The target is a bacterial SecC motif-containing protein.

Target sequence: MSACPCHSEKKYASCCEPFHAGQAWPETAEALMRSRYSAYVLRKIDYLLKTRHPRHQETKERENIEKWANAVVFYKLEILNCSQGKVQDKTGKVEFKAHYKLNGEDGLIHERSRFKRYQGHWSYWDGEMLN

Starting nanobody, numbered sequentially along the chain: QVQLVESGGGLVQAGGSLRLSCAASESIDSFFAMGWFRQAPGPEREFVATILLFDGRRYYRNSVKGRFTISRDNAKNTVYLQMNNMKPEDTAVYYCAAPRGLKGVNPEDYDYWGQGTQVTVSS

Predicted starting complex, target first:
């Protein structure tokens, strides 16, 4: 049994796997953010496309992620702050640090992401880079 | 060695629009990210916009969000900055830049730079 890549300290099967398998939808913006991070680690690209708000869809997102798959290794997620994004909210913000290696060198995405509902479900809207 | 060449600068009236282009000498798929910076009179280049080429996430300086859009055309090895509803404070030399990896929004995090293109917004 494997720990969830999102660093929630839960097993994958009890954390992000139900979302990736299509059995449930994240109920909070934080849960969505963690599930999207795990999807990058595990290369669940259909999940990433499904959970990105359609106003911000990117052509060739699958191809680009696949191209970079061997060069970028995400290894740590830190959730620093959550603002709104609860079950009753329509919007939410999550500040996080995602640590990665690119060709052996450390890199960091420090982002405050916005999440909005699309058809009742949390989706990634956009982000502000803080680093 | 990689070369980045900006074009599309010029004079525009306040409220107008301009589109900048950054052509790369290699496939832009060779870069993890590409971005735009600008330098007004003063010592520092300031971040304007970045696109992560690996998944298409886009980041903007708060003062341009909603007015500027970064985009790409992989077939032409080109990144664009569409600037709408321009204001006099947008007047600057605009630079295209690319890092080896994405470390932040500071100019020292970017390894490759174009020569710049002047944008002037008159009132």
């Amino acid at each position: 049994m494997s720990a969830c890549p999102c660093h929630s300290e839960k097993k994958y099967a009890s954390c992000c796997e139900p979302f990736h398998a299509g059995q449930a939808w994240p109920e909070t913006a934080e849960a969505l953010m963690r599930s999207r991070y795990s999807a990058y680690v595990l290369r669940k690209i259909d999940y990433l496309l499904k959970t990105r708000h359609p106003r911000h869809q990117e052509t060739k997102e699958r191809e680009n992620i696949e191209k970079w798959a061997n060069a970028v290794v995400f290894y740590k997620l830190e959730i620093l702050n959550c603002s709104q994004g609860k079950v009753q909210d329509k919007t939410g913000k999550v500040e996080f640090k995602a640590h990665y290696k690119l060709n052996g060198e450390d890199g960091l995405i420090h982002e405050r992401s916005r999440f909005k509902r699309y058809q009742g479900h949390w989706s990634y809207w956009d982000g502000e880079m803080l680093n | 060695q990689v070369q980045l060449v900006e074009s599309g600068g010029g004079l525009v009236q306040a409220g107008g629009s301009l589109r900048l282009s950054c052509a790369a000498s290699e496939s832009i798929d060779s870069f993890f990210a590409m971005g735009w910076f600008r330098q007004a009179p003063g010592p520092e280049r300031e971040f304007v916009a970045t696109i992560l080429l690996f998944d298409g996430r886009r980041y903007y300086r708060n003062s341009v969000k909603g007015r500027f859009t970064i985009s790409r055309d992989n077939a032409k090895n080109t990144v664009y900055l569409q600037m709408n509803n321009m204001k006099p404070e947008d007047t600057a030399v605009y630079y295209c830049a690319a890092p080896r990896g994405l470390k932040g929004v500071n100019p020292e995090d970017y390894d490759y730079w174009g020569q710049g293109t002047q944008v002037t917004v008159s009132s």

All structures and effects described here come from a structural model and are predictions that no experiment has verified.

Here P99→A/D109→Y, in the binder's CDR3, is predicted to raise binding over the starting design. Neither position holds a steady contact with the target before or after, so the contacts do not explain the gain. The loop may settle into its bound shape more easily, but neither replacement can be credited alone. This candidate becomes the reference, the best design so far and the base for further replacements.

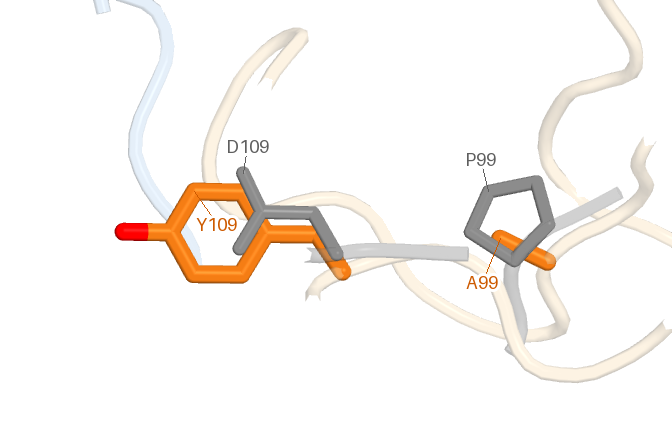
P99→A/D109→Y, with no target residue near enough to draw; close-ups show old side chains in gray, new ones in orange and target residues in blue. Dashes in these pictures mark polar contacts in a single prediction; the text goes by what most predictions agree on, which may be fewer bonds.

For L102→S in CDR3, the predicted direction of binding is sharply downward. The binder's leucine packs against target M129 and makes a backbone hydrogen bond to target Y100, whereas serine only grazes Y100. In CDR2, binder D55 and G56 also lose their backbone hydrogen bonds to target R52. A small polar side chain probably offers too little surface to seat this part of the loop. The reference stays.

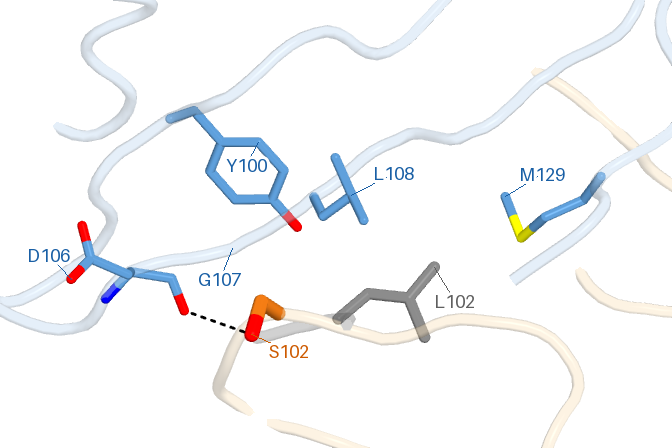
L102→S with target Y100, D106, G107, L108 and M129.

My read on G104→Y, also in CDR3, is a large loss in predicted affinity. The glycine lightly brushes target L108 and N131, and with tyrosine the model cannot place the binder reliably. Glycine fits tight spaces and allows backbone angles that other residues resist, and either property could matter here. The reference keeps G104.

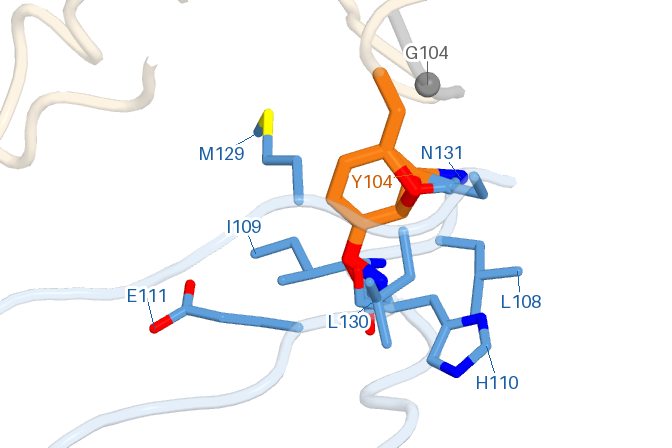
G104→Y with target L108, I109, H110, E111, M129, L130 and N131.

If L52→F/R57→G were made in CDR2, modelled binding would be severely compromised. Binder L52 has only a slight contact with target I109, while R57 forms a salt bridge with target E111 and lies against Y124. The candidate has no dependable bound arrangement. Losing the arginine's charge and reach is a plausible cause, but so is crowding by phenylalanine. Neither replacement is kept.

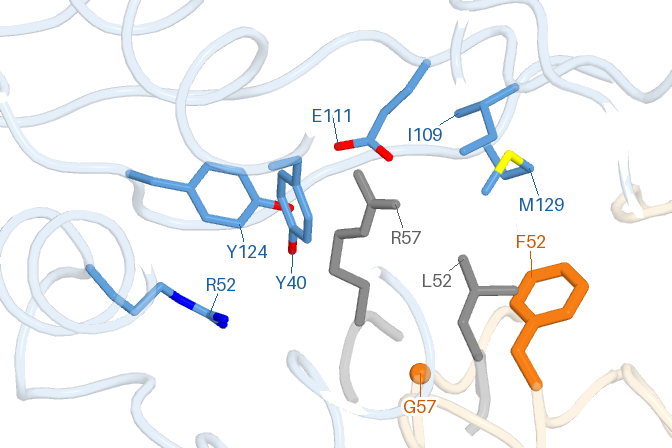
L52→F/R57→G with target Y40, R52, I109, E111, Y124 and M129.

Note that G101→I/N106→R in CDR3 is expected to strengthen the complex. Glycine at 101 scarcely reaches target L102, but isoleucine packs against target Y100, L102, E105, D106 and G107. At binder position 106, asparagine's faint contact with target N131 gives way to an arginine with no steady partner. Filling unused space with a branched hydrocarbon is the likelier source of the gain, though the two changes are not separated. This candidate becomes the reference.

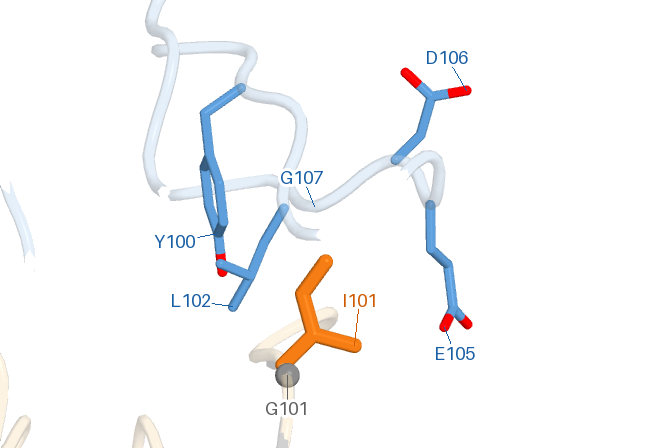
G101→I with target Y100, L102, E105, D106 and G107.

The L53→I/R57→K candidate is predicted to bind less avidly than the reference. At CDR2 position 53, both residues merely skim target N64 and W68. Lysine at 57 still lies against target Y124, but it lacks the salt bridge to E111 and sits near the like charge of target R36. Elsewhere, binder F54 gains target V72 and binder L102 loses target M129. Positive charge alone may not replace arginine's longer, forked group, although the change at 53 could contribute. The reference stays.

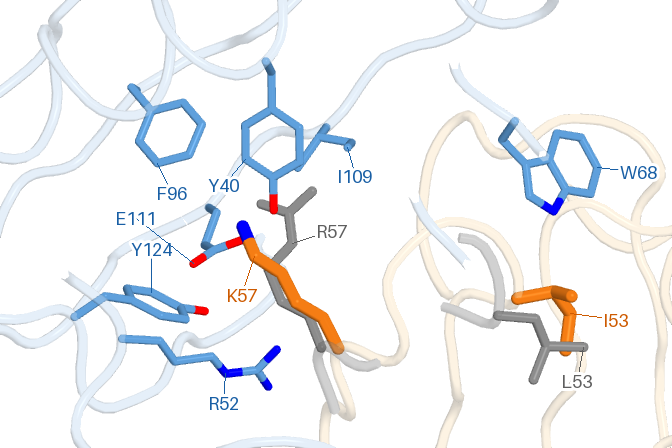
L53→I/R57→K with target Y40, R52, W68, F96, I109, E111 and Y124.

Here I101→Y in CDR3 lowers predicted binding by a wide margin. Tyrosine still packs against target L102 and E105 but gives up isoleucine's contacts with Y100, D106 and G107. More bulk thus yields less contact, which suggests that a long, flat ring cannot settle into a hollow that suits a compact side chain. The reference keeps I101.

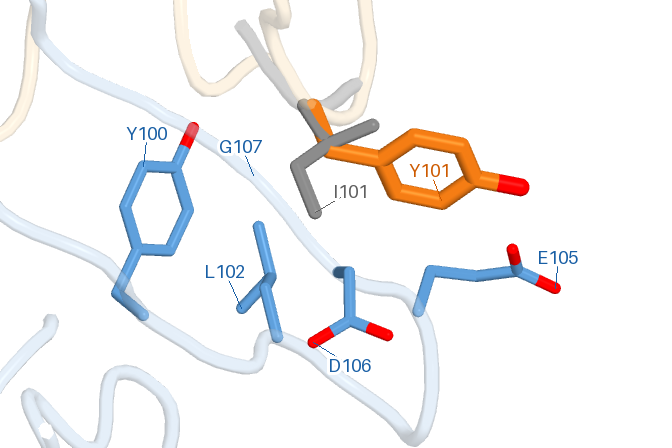
I101→Y with target Y100, L102, E105, D106 and G107.

For K103→R in CDR3, predicted binding moves in neither direction. Arginine preserves the backbone hydrogen bond to target N131 and adds a salt bridge with E105 and a hydrogen bond to the backbone of D106. Meanwhile, binder L102 stops packing on target M129. That loss may offset the additions, or the new polar contacts may be worth little more than the water they displace. The reference retains lysine.

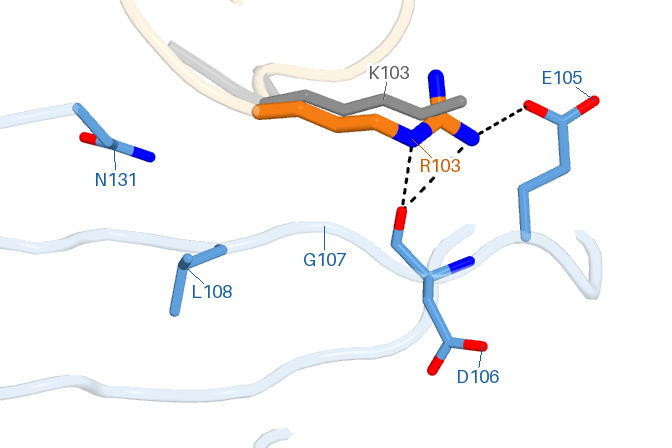
K103→R with target E105, D106, G107, L108 and N131.

I read S30→G/Y59→M as a steep loss in predicted affinity. Position 30 in CDR1 stays marginal to the interface. In CDR2, methionine at 59 keeps tyrosine's packing on target E111, E128 and M129, but loses G127 and has no hydroxyl to hydrogen-bond with E111. Binder K65 also loses its salt bridge to target D126, and binder F32 trades target L102 for I109. The missing ring and hydroxyl look like the main cost, though glycine could also loosen CDR1. The reference stays.

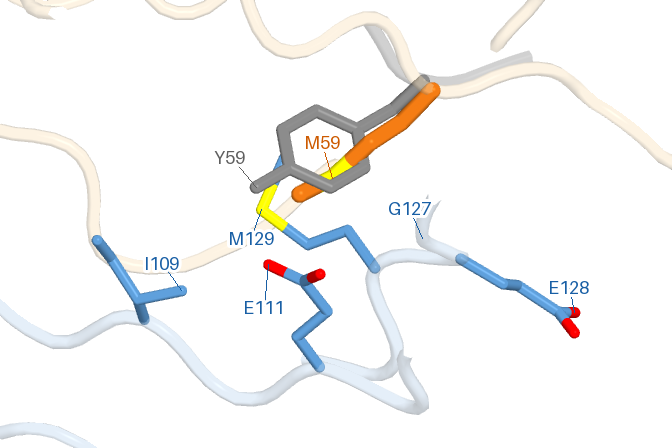
Y59→M with target I109, E111, G127, E128 and M129.

If F32→Y/D55→E were adopted, computed binding would be badly impaired. In CDR1, tyrosine at 32 keeps target W68 and Y100 but loses V72 and L102. In CDR2, glutamate at 55 keeps the hydrogen bond to target Y40 but loses packing on I65 and the backbone hydrogen bond to R52. Binder F54 also slips off target F74. Each replacement adds only a hydroxyl or a methylene, so at least one site seems to have little room to spare. Neither is carried forward.

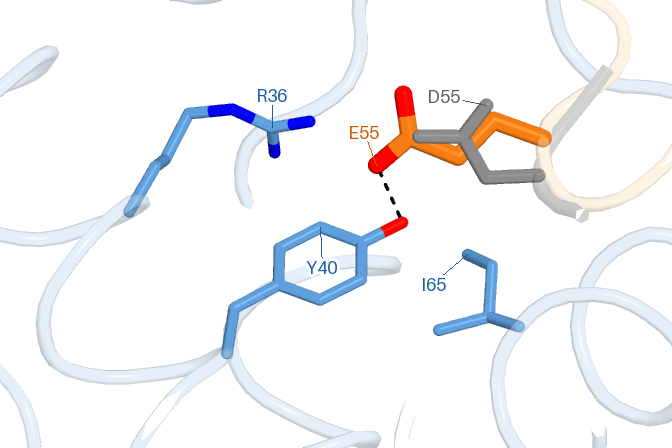
D55→E with target R36, Y40 and I65.

Note that D55→N/I101→P is expected to weaken the complex. Asparagine in CDR2 keeps the hydrogen bond to target Y40 and the packing on I65, but the backbone hydrogen bonds from binder positions 55 and 56 to target R52 disappear. Proline in CDR3 touches the same residues as isoleucine, yet binder F32 loses target W68 and L102. Removing a negative charge near R52 could be responsible, as could proline's constraint on the loop. The reference stays.

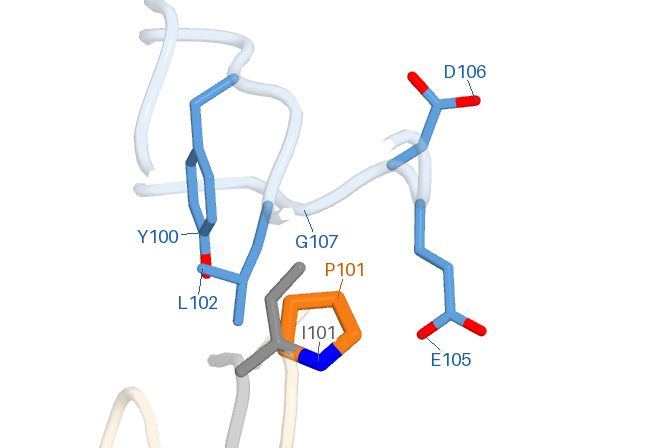
I101→P with target Y100, L102, E105, D106 and G107.

The S30→D candidate is predicted to bind about as well as the reference. In CDR1, serine just brushes target W68, and aspartate just brushes K67 and W68, while neighbouring binder D29 gains a backbone hydrogen bond to K67. The new negative charge forms no salt bridge with that lysine, which fits a position on the rim of the interface. The reference keeps serine.

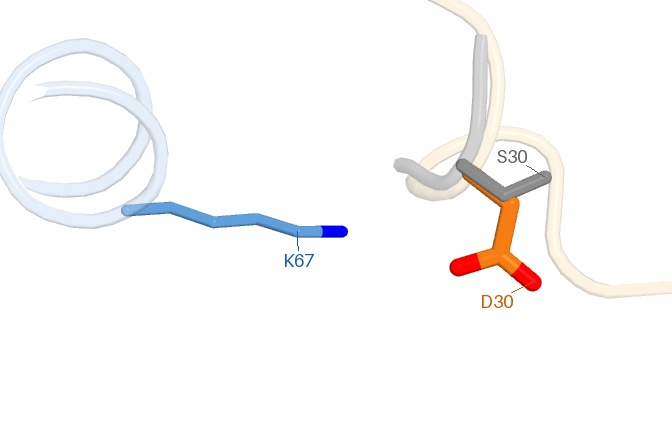
S30→D with target K67.

Here L102→Y in CDR3 raises predicted binding. Tyrosine keeps the backbone hydrogen bonds that leucine makes in the reference with target Y100 and L108. It gives up M129, but packs on I109 and hydrogen-bonds to N131. Around it, binder F47 now packs on target M129, binder L52 on I109, and binder R57 hydrogen-bonds to Y124, although the G56 and K65 links to target R52 and D126 are lost. Given the result with serine, this position seems to reward a large, mostly nonpolar side chain, with a polar tip as a bonus. This candidate becomes the reference.

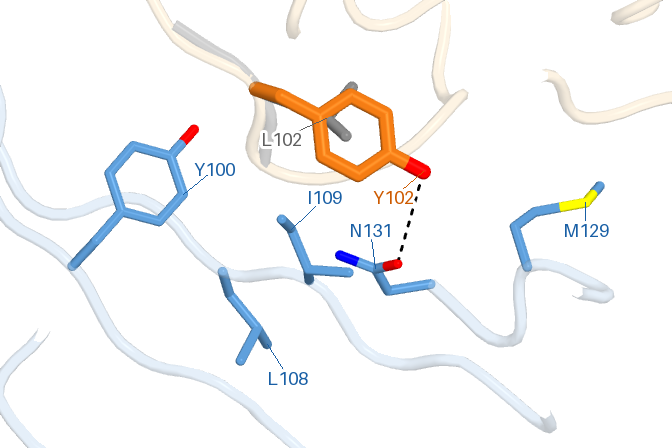
L102→Y with target Y100, L108, I109, M129 and N131.

For L52→E/D55→V in CDR2, predicted binding heads steeply downward. In the reference, binder L52 packs on target I109, and D55 engages Y40, I65 and R52. No credible docking emerges for the candidate. It puts a charge at a greasy contact and a greasy side chain at a hydrogen-bonding site, and either mismatch might be enough. The reference stays.

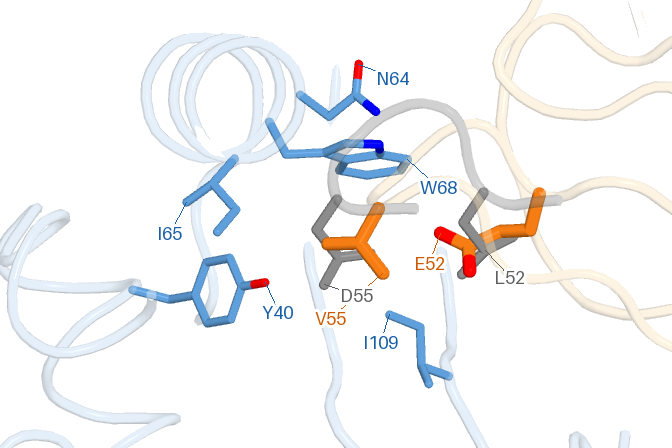
L52→E/D55→V with target Y40, N64, I65, W68 and I109.

My read on R57→V/Y102→L is that predicted affinity falls. Valine in CDR2 still packs on target Y124, but cannot form arginine's salt bridge with E111 or its hydrogen bonds with Y40 and Y124. Leucine in CDR3 keeps the backbone bonds but loses target I109 and N131, and the supporting packing by binder F47 and L52 goes too. Because returning to leucine undoes an earlier gain, the cost of valine itself is uncertain. Neither replacement is kept.

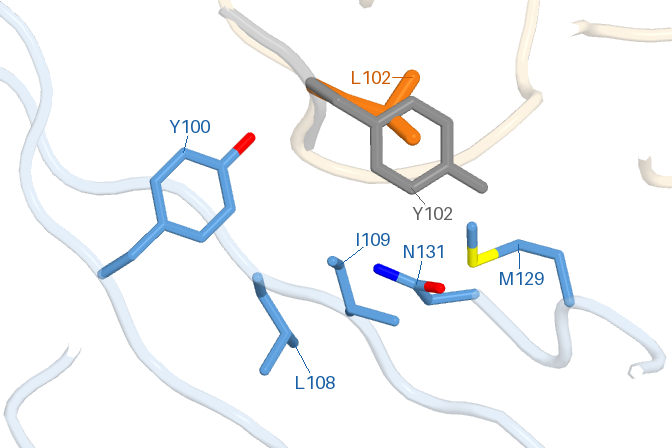
Y102→L with target Y100, L108, I109, M129 and N131.

If R58→I/I101→L were made, modelled binding would be compromised. At CDR2 position 58, both residues have only a glancing contact with target G127. Leucine in CDR3 keeps target Y100, L102, E105 and G107 but misses D106. Isoleucine's branch close to the backbone may fit better, but the contact change is small and the removal of R58's charge could also matter. The reference stays.

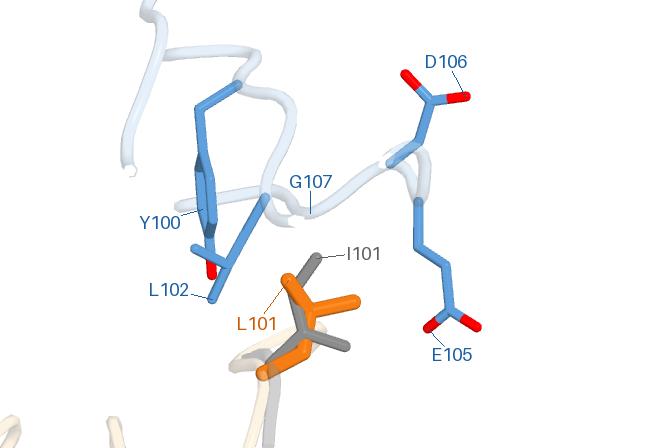
I101→L with target Y100, L102, E105, D106 and G107.

Note that F54→S in CDR2 is expected to weaken the complex greatly. Phenylalanine packs among target Y40, W68 and F74. Serine retains only W68, while adding a backbone hydrogen bond with I65. In CDR1, binder D29 loses its salt bridge to target K67 and F32 loses target V72. One hydrogen bond apparently cannot pay for vacating this aromatic cluster. The reference keeps F54.

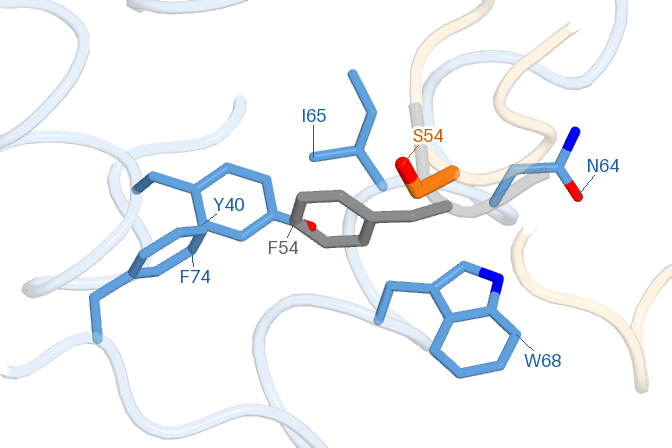
F54→S with target Y40, N64, I65, W68 and F74.

The best design overall carries P99→A/G101→I/L102→Y/N106→R/D109→Y, all in CDR3. It is predicted to bind far better than the starting nanobody, and its interface is modelled with confidence.

Final sequence: QVQLVESGGGLVQAGGSLRLSCAASESIDSFFAMGWFRQAPGPEREFVATILLFDGRRYYRNSVKGRFTISRDNAKNTVYLQMNNMKPEDTAVYYCAAARIYKGVRPEYYDYWGQGTQVTVSS

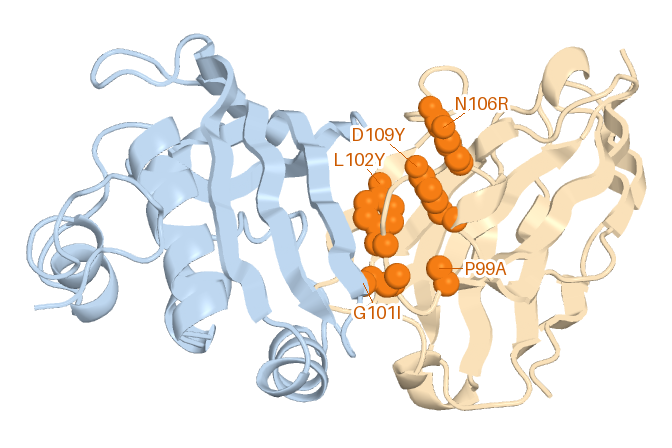
The whole final complex, with the target in pale blue, the binder in pale orange and side chains that differ from the start as orange spheres.

For this target, the predictions favor a binder with phenylalanine at 54 among target Y40, W68 and F74, and another at 32 against W68, V72, Y100 and L102. In CDR3, they favor compact, branched isoleucine at 101, tyrosine at 102 reaching target I109 and N131, and glycine at 104. Binder F47 and V105 cover target M129, and binder L52 covers I109.

The favored polar contacts are binder D55 with target Y40 and R52, binder R57 and Y59 with target E111, and binder D29 with target K67. Support for the residues at 32, 52, 55, 57 and 59 comes from paired replacements, so their individual weights are less certain. Positions 30 and 103 tolerate the replacements tried. The predictions argue against serine at 54 or 102 and tyrosine at 101 or 104, and they suggest caution with even conservative changes at 32, 55 and 57.